# Sequence changes in a minibinder against a Lachnospiraceae site-specific integrase

The target is a site-specific integrase from Lachnospiraceae, or possibly one domain of it.

Target sequence: MNSVSPIKSREKVREICKFLKLTNERNFILFMLGIYSGLRVSDILKLKAKDVTGKSHFILKEGKTGKTQKLIICDELKKELKWYCKNMMPDDYIIPSRVTKEGRKKPITRQRAFQILKEVAIEFEEDNIACHSMRKTFGYHYYKNTGDIATLQKIFNHSTPRETLIYIGIEQAEKDKAMKKFKY

Starting binder sequence: MSEELEVLLDELNEEAEKAPELGELLNGQTTTILEMRKNGTPQEEIVATARTFIEEFIKTAKEAKAAQ

All structures here are predictions, and the effect of each change is inferred from the modelled interface rather than measured.

1. N13G, in the binder's first helix, is predicted to be beneficial. Asn13 lay against target Thr109 and Arg112 and hydrogen-bonded to Gln115, whereas Gly13 bonds to Thr109 through its backbone. Removing the side chain may let the helix sit closer, since binder Glu14 now reaches target Thr109 and binder Ala16 meets target Gln111. This becomes the working design.

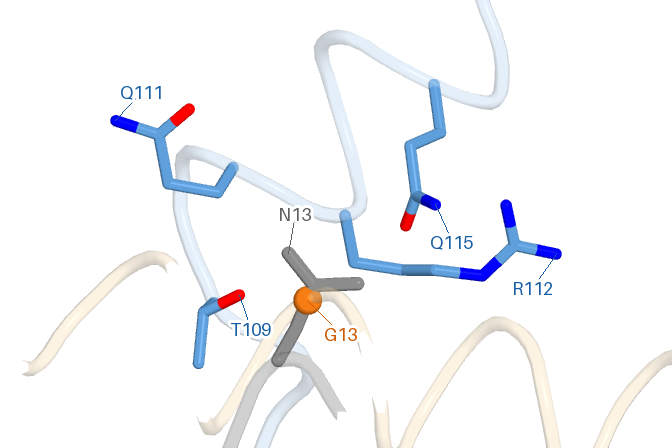
N13G beside target Thr109, Gln111, Arg112 and Gln115, with the old side chain in gray, the new one in orange and target residues in blue. These views use one predicted model apiece and draw its polar contacts as dashes; the text counts only contacts that most of the models share.

2. M1R+L12H+N27L+E35V ranks far worse than the working design. The model cannot place this binder reliably, so no single change can be blamed. Binder Met1, Leu12 and Glu35 only grazed the target, but Asn27 made a hydrogen bond to target Lys118 that a leucine side chain cannot form.

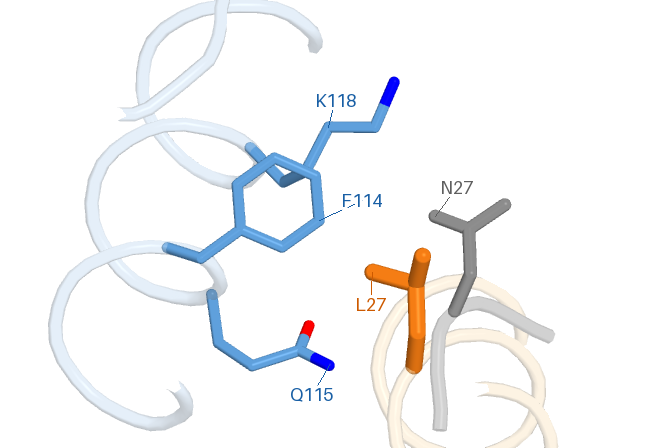
N27L near target Phe114, Gln115 and Lys118.

3. L34D+K38H, in the second helix, underperforms in silico. Binder Leu34 rested on target Lys118, Glu119 and Ile122. Asp34 still touches Ile122 but brings a negative charge close to Glu119, a plausible source of repulsion. Binder His38 hydrogen-bonds to target Glu123, where Lys38 had bonded to the Ile122 backbone. Either change could be responsible.

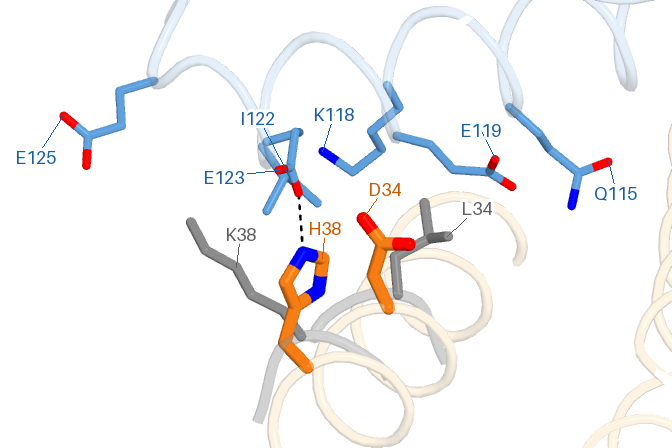
L34D+K38H with target Lys118, Glu119, Ile122 and Glu123.

4. E6S is predicted to be deleterious. Binder Glu6 formed salt bridges with target Arg26, Arg98 and Arg112 and a hydrogen bond with Asn24. The short, uncharged serine reaches only Arg98, which suggests that this arginine cluster favors a negative charge on a longer side chain.

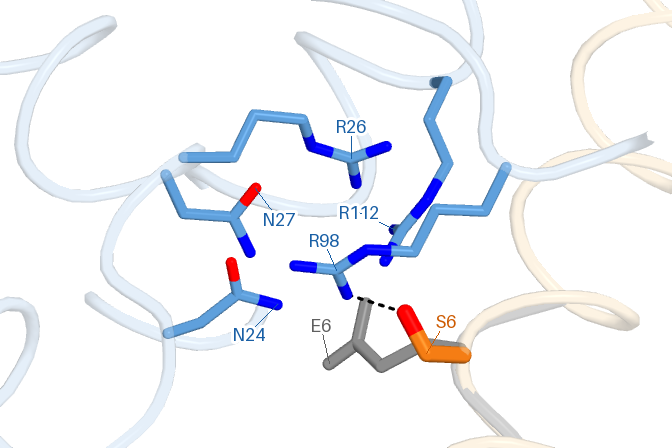
E6S among target Asn24, Arg26, Arg98 and Arg112.

5. With L9G+L12N+G13T+E17Y, the design ranks much worse, and its placement is uncertain. Binder Leu9 had covered target Arg112, and binder Glu17 had paired with target Arg110 and bonded to the Gln111 backbone. Glycine at 9 removes a side chain, tyrosine at 17 removes a charge, and threonine at 13 may crowd the approach to target Thr109. These possible causes cannot be separated.

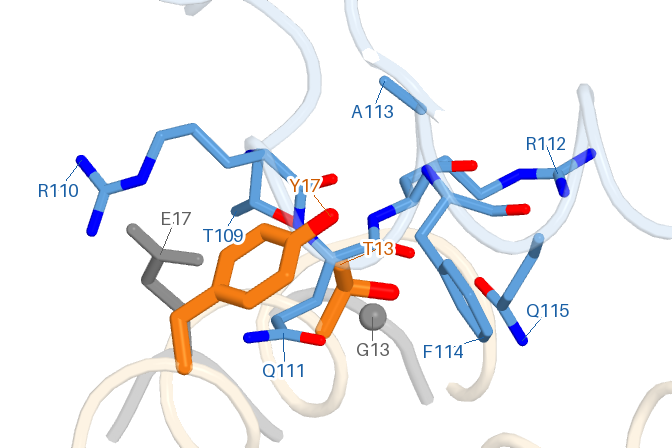
E17Y and G13T, laid onto the earlier design's pose, near target Thr109, Arg110, Gln111 and Arg112.

6. L12Y underperforms the working design in silico. Leucine and tyrosine at this first-helix position both only brush target Gln115, so the contacts do not explain the decline.

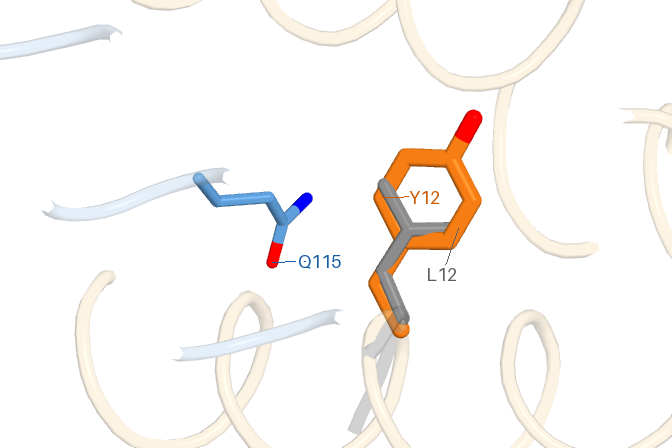
L12Y beside target Gln115.

7. M1V+L9V+E17A+L26A is predicted to be strongly deleterious. Binder Val9 still lies against target Arg112, and Val1 remains peripheral. Ala17, however, loses the salt bridge to target Arg110 and the bond to the Gln111 backbone, while Ala26 gives up most of leucine's contact with Gln111 and Gln115. Binder Glu6 also parts from target Arg26 and Arg112. Together, the smaller side chains seem to loosen the grip of both helices.

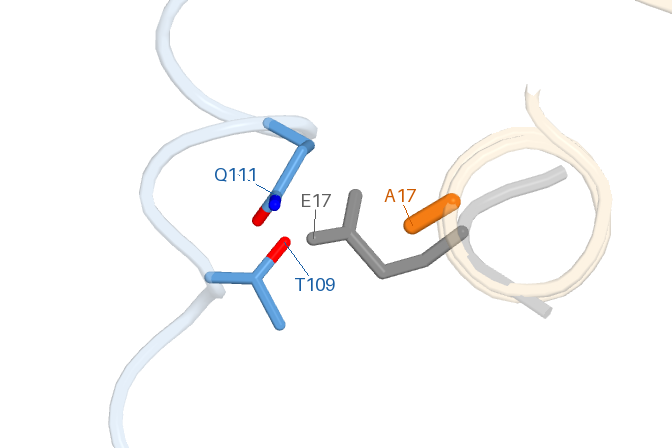
E17A with target Thr109 and Gln111, the old binder laid onto the new pose.

8. E3R+D10Y ranks far worse. The binder adopts a different pose, in which Arg3 has no consistent partner and Tyr10 only skims target Arg98. Binder Asp10 had formed salt bridges with target Arg26 and Arg112 and bonded to the Arg98 backbone. Both changes make the binder less negative beside a positive patch, and tyrosine adds bulk.

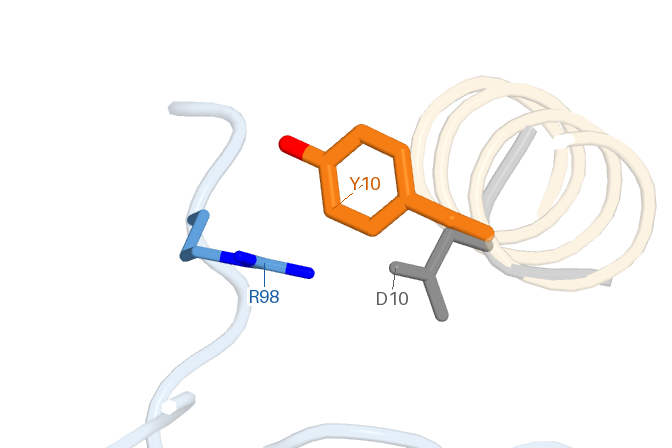
D10Y near target Arg98, the old binder laid onto the new pose.

9. V7I is predicted to be neutral and is not kept. Binder Ile7 leans on target Arg98 just as valine did, and its extra carbon finds no new partner.

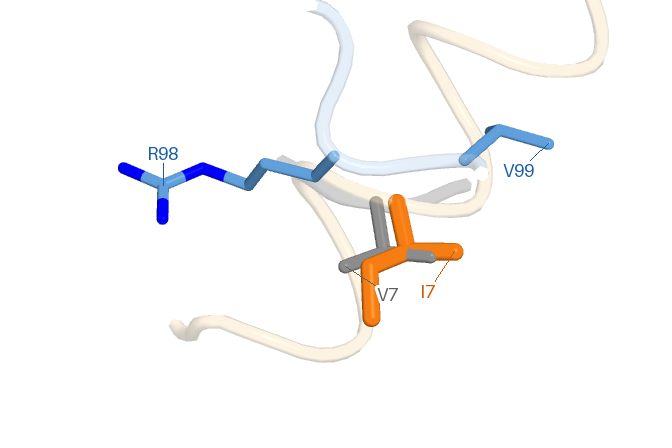
V7I next to target Arg98 and Val99.

10. D10Y on its own underperforms by a wide margin in silico. The ring settles against target Ser97, Val99, Ile108 and Thr109, and the residue hydrogen-bonds to Lys106, but the salt bridges of Asp10 disappear. Binder Glu6, Gly13 and Glu14 also lose their hydrogen bonds to target Asn24, Thr109 and Ser97, respectively. The ring may be too large for the helix to stay seated, and it suffices for a loss like that of design 8.

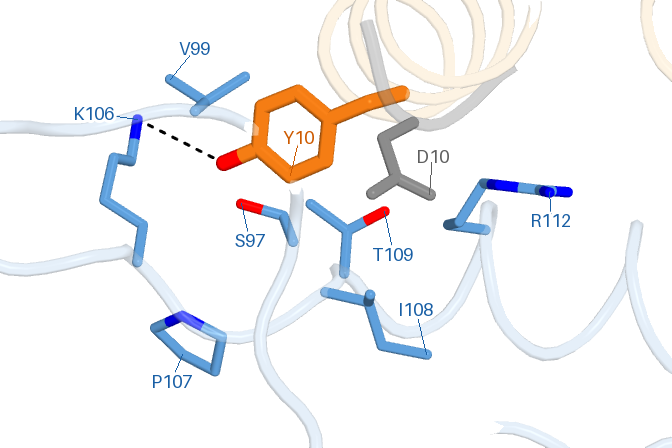
D10Y among target Ser97, Val99, Lys106, Ile108, Thr109 and Arg112.

11. N27W ranks about level with the working design and is set aside. Binder Trp27 trades a hydrogen bond to target Lys118 for packing against Phe114 and Lys118. The site appears to have room for a large ring, with the gain and loss roughly cancelling.

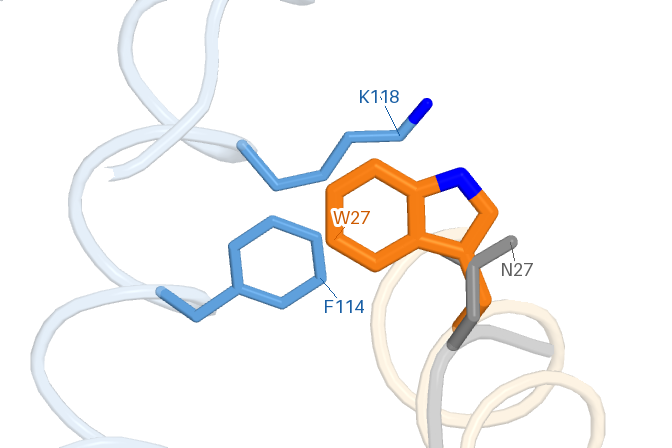
N27W beside target Phe114 and Lys118.

12. For E6Q+V7I+L12Y+T30L, the predicted effect is strongly deleterious. Binder Gln6 hydrogen-bonds to target Asn24 and Arg98 but cannot form salt bridges, and binder Leu30 loses threonine's hydrogen bond to target Gln115 and its contact with Lys118. V7I alone was neutral and L12Y alone deleterious, so the larger decline probably also reflects changes at 6 or 30.

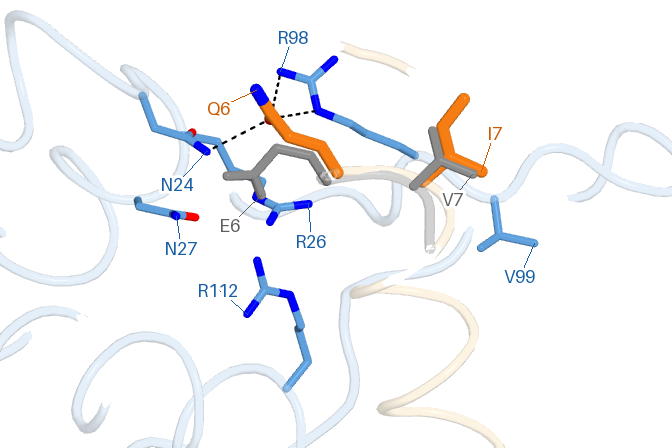
E6Q and V7I with target Asn24, Arg26, Arg98 and Arg112.

13. E6R+L9M+L12I+E14F ranks far worse, and the model settles on no dependable arrangement. Binder Arg6 would bring a positive charge to the target's arginine cluster, and Phe14 cannot reproduce glutamate's hydrogen bond to target Ser97 or its salt bridge to Lys106. Both are likelier causes than the conservative changes at 9 and 12, though neither is isolated.

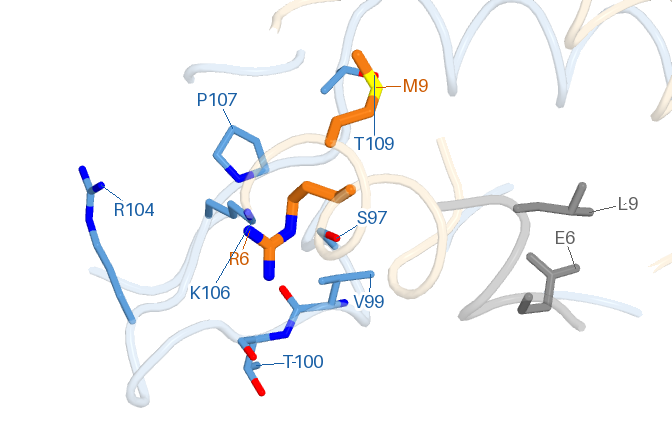
E6R and L9M, laid onto the earlier design's pose, with target Ser97, Val99, Lys106 and Thr109.

14. D10T+N27D outperforms the working design in silico and replaces it. Binder Thr10 gives up aspartate's salt bridges and rests on target Val99. In the second helix, Asp27 turns the hydrogen bond with target Lys118 into a salt bridge and touches Phe114, while binder Lys38 gains a salt bridge to target Glu125. These gains may outweigh the losses around position 10, but neither change is tested alone. Charge at 10 thus appears dispensable here, which points to bulk as part of tyrosine's problem.

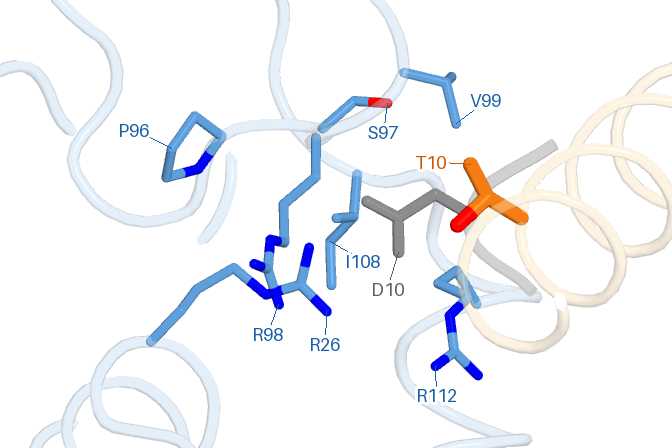
D10T near target Arg26, Arg98, Val99 and Arg112.

15. K38Q is predicted to be highly deleterious. Binder Lys38 bonded to the backbone of target Ile122 and paired with Glu125, whereas the shorter, uncharged glutamine makes only glancing contact with Ile122. Lysine's reach and charge probably secure this end of the interface.

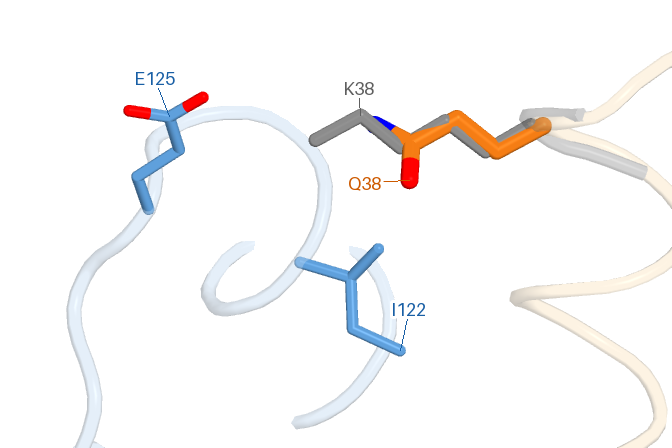
K38Q beside target Ile122 and Glu125.

16. T10D+E11Y+L34F+I46V ranks better and becomes the working design. Restored binder Asp10 again pairs with target Arg26 and Arg112 and bonds to the Arg98 backbone, and the hydrogen bonds from binder Glu6, Gly13 and Glu14 to target Asn24, Thr109 and Ser97 return. Binder Tyr11 lies on target Val99, where Glu11 had no lasting contact. Phe34 keeps only target Glu119 among leucine's partners, and position 46, in the third helix, stays off the interface. The recovered polar network and the new ring contact are plausible contributors, but the credit cannot be divided.

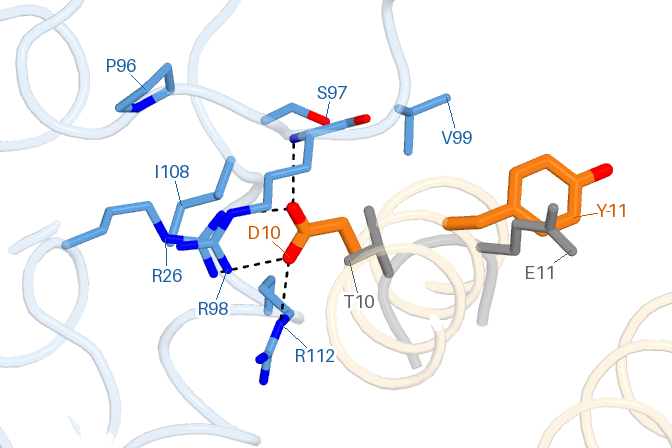
T10D and E11Y with target Arg26, Arg98, Val99 and Arg112.

Design 16 is the best overall. It carries E11Y+N13G+N27D+L34F+I46V, ranks far better than the starting binder and has a confidently predicted interface.

Final binder sequence: MSEELEVLLDYLGEEAEKAPELGELLDGQTTTIFEMRKNGTPQEEVVATARTFIEEFIKTAKEAKAAQ

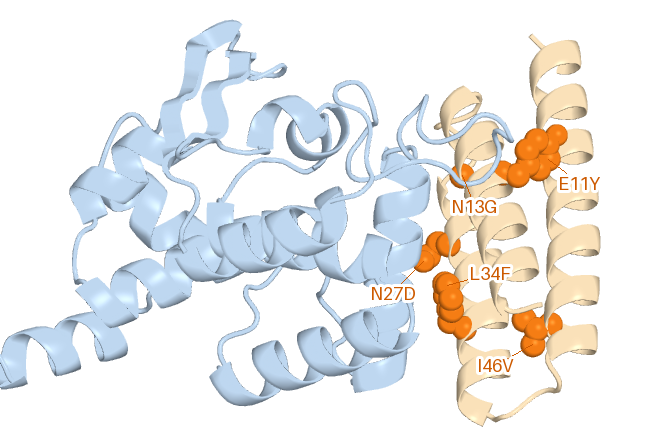
The final complex, with the target in pale blue, the binder in pale orange and side chains that differ from the start as orange spheres.

Against this target, the predictions favor an acidic face on the binder's first helix. Glu6 and Asp10 meet the target cluster of Arg26, Arg98 and Arg112, while Glu14 pairs with target Lys106 and Glu17 with Arg110. Glycine is favored at 13, close to target Thr109. Binder positions 7, 9 and 11 supply packing, with valine or isoleucine on target Arg98, leucine on Arg112 and tyrosine on Val99.

On the second helix, the predictions favor charges that complement the target: binder Asp27 for Lys118, Arg37 for Glu119 and Lys38 for Glu125. Binder Leu26 and Thr30 cover the surface around target Gln115, and position 34 accepts leucine or phenylalanine. The clearest changes to avoid, each tested alone, are serine at 6, tyrosine at 10 or 12, and glutamine at 38. Evidence from combined changes also argues, less firmly, against an acid at 34, removing the acids at 14 and 17, and shrinking Leu26.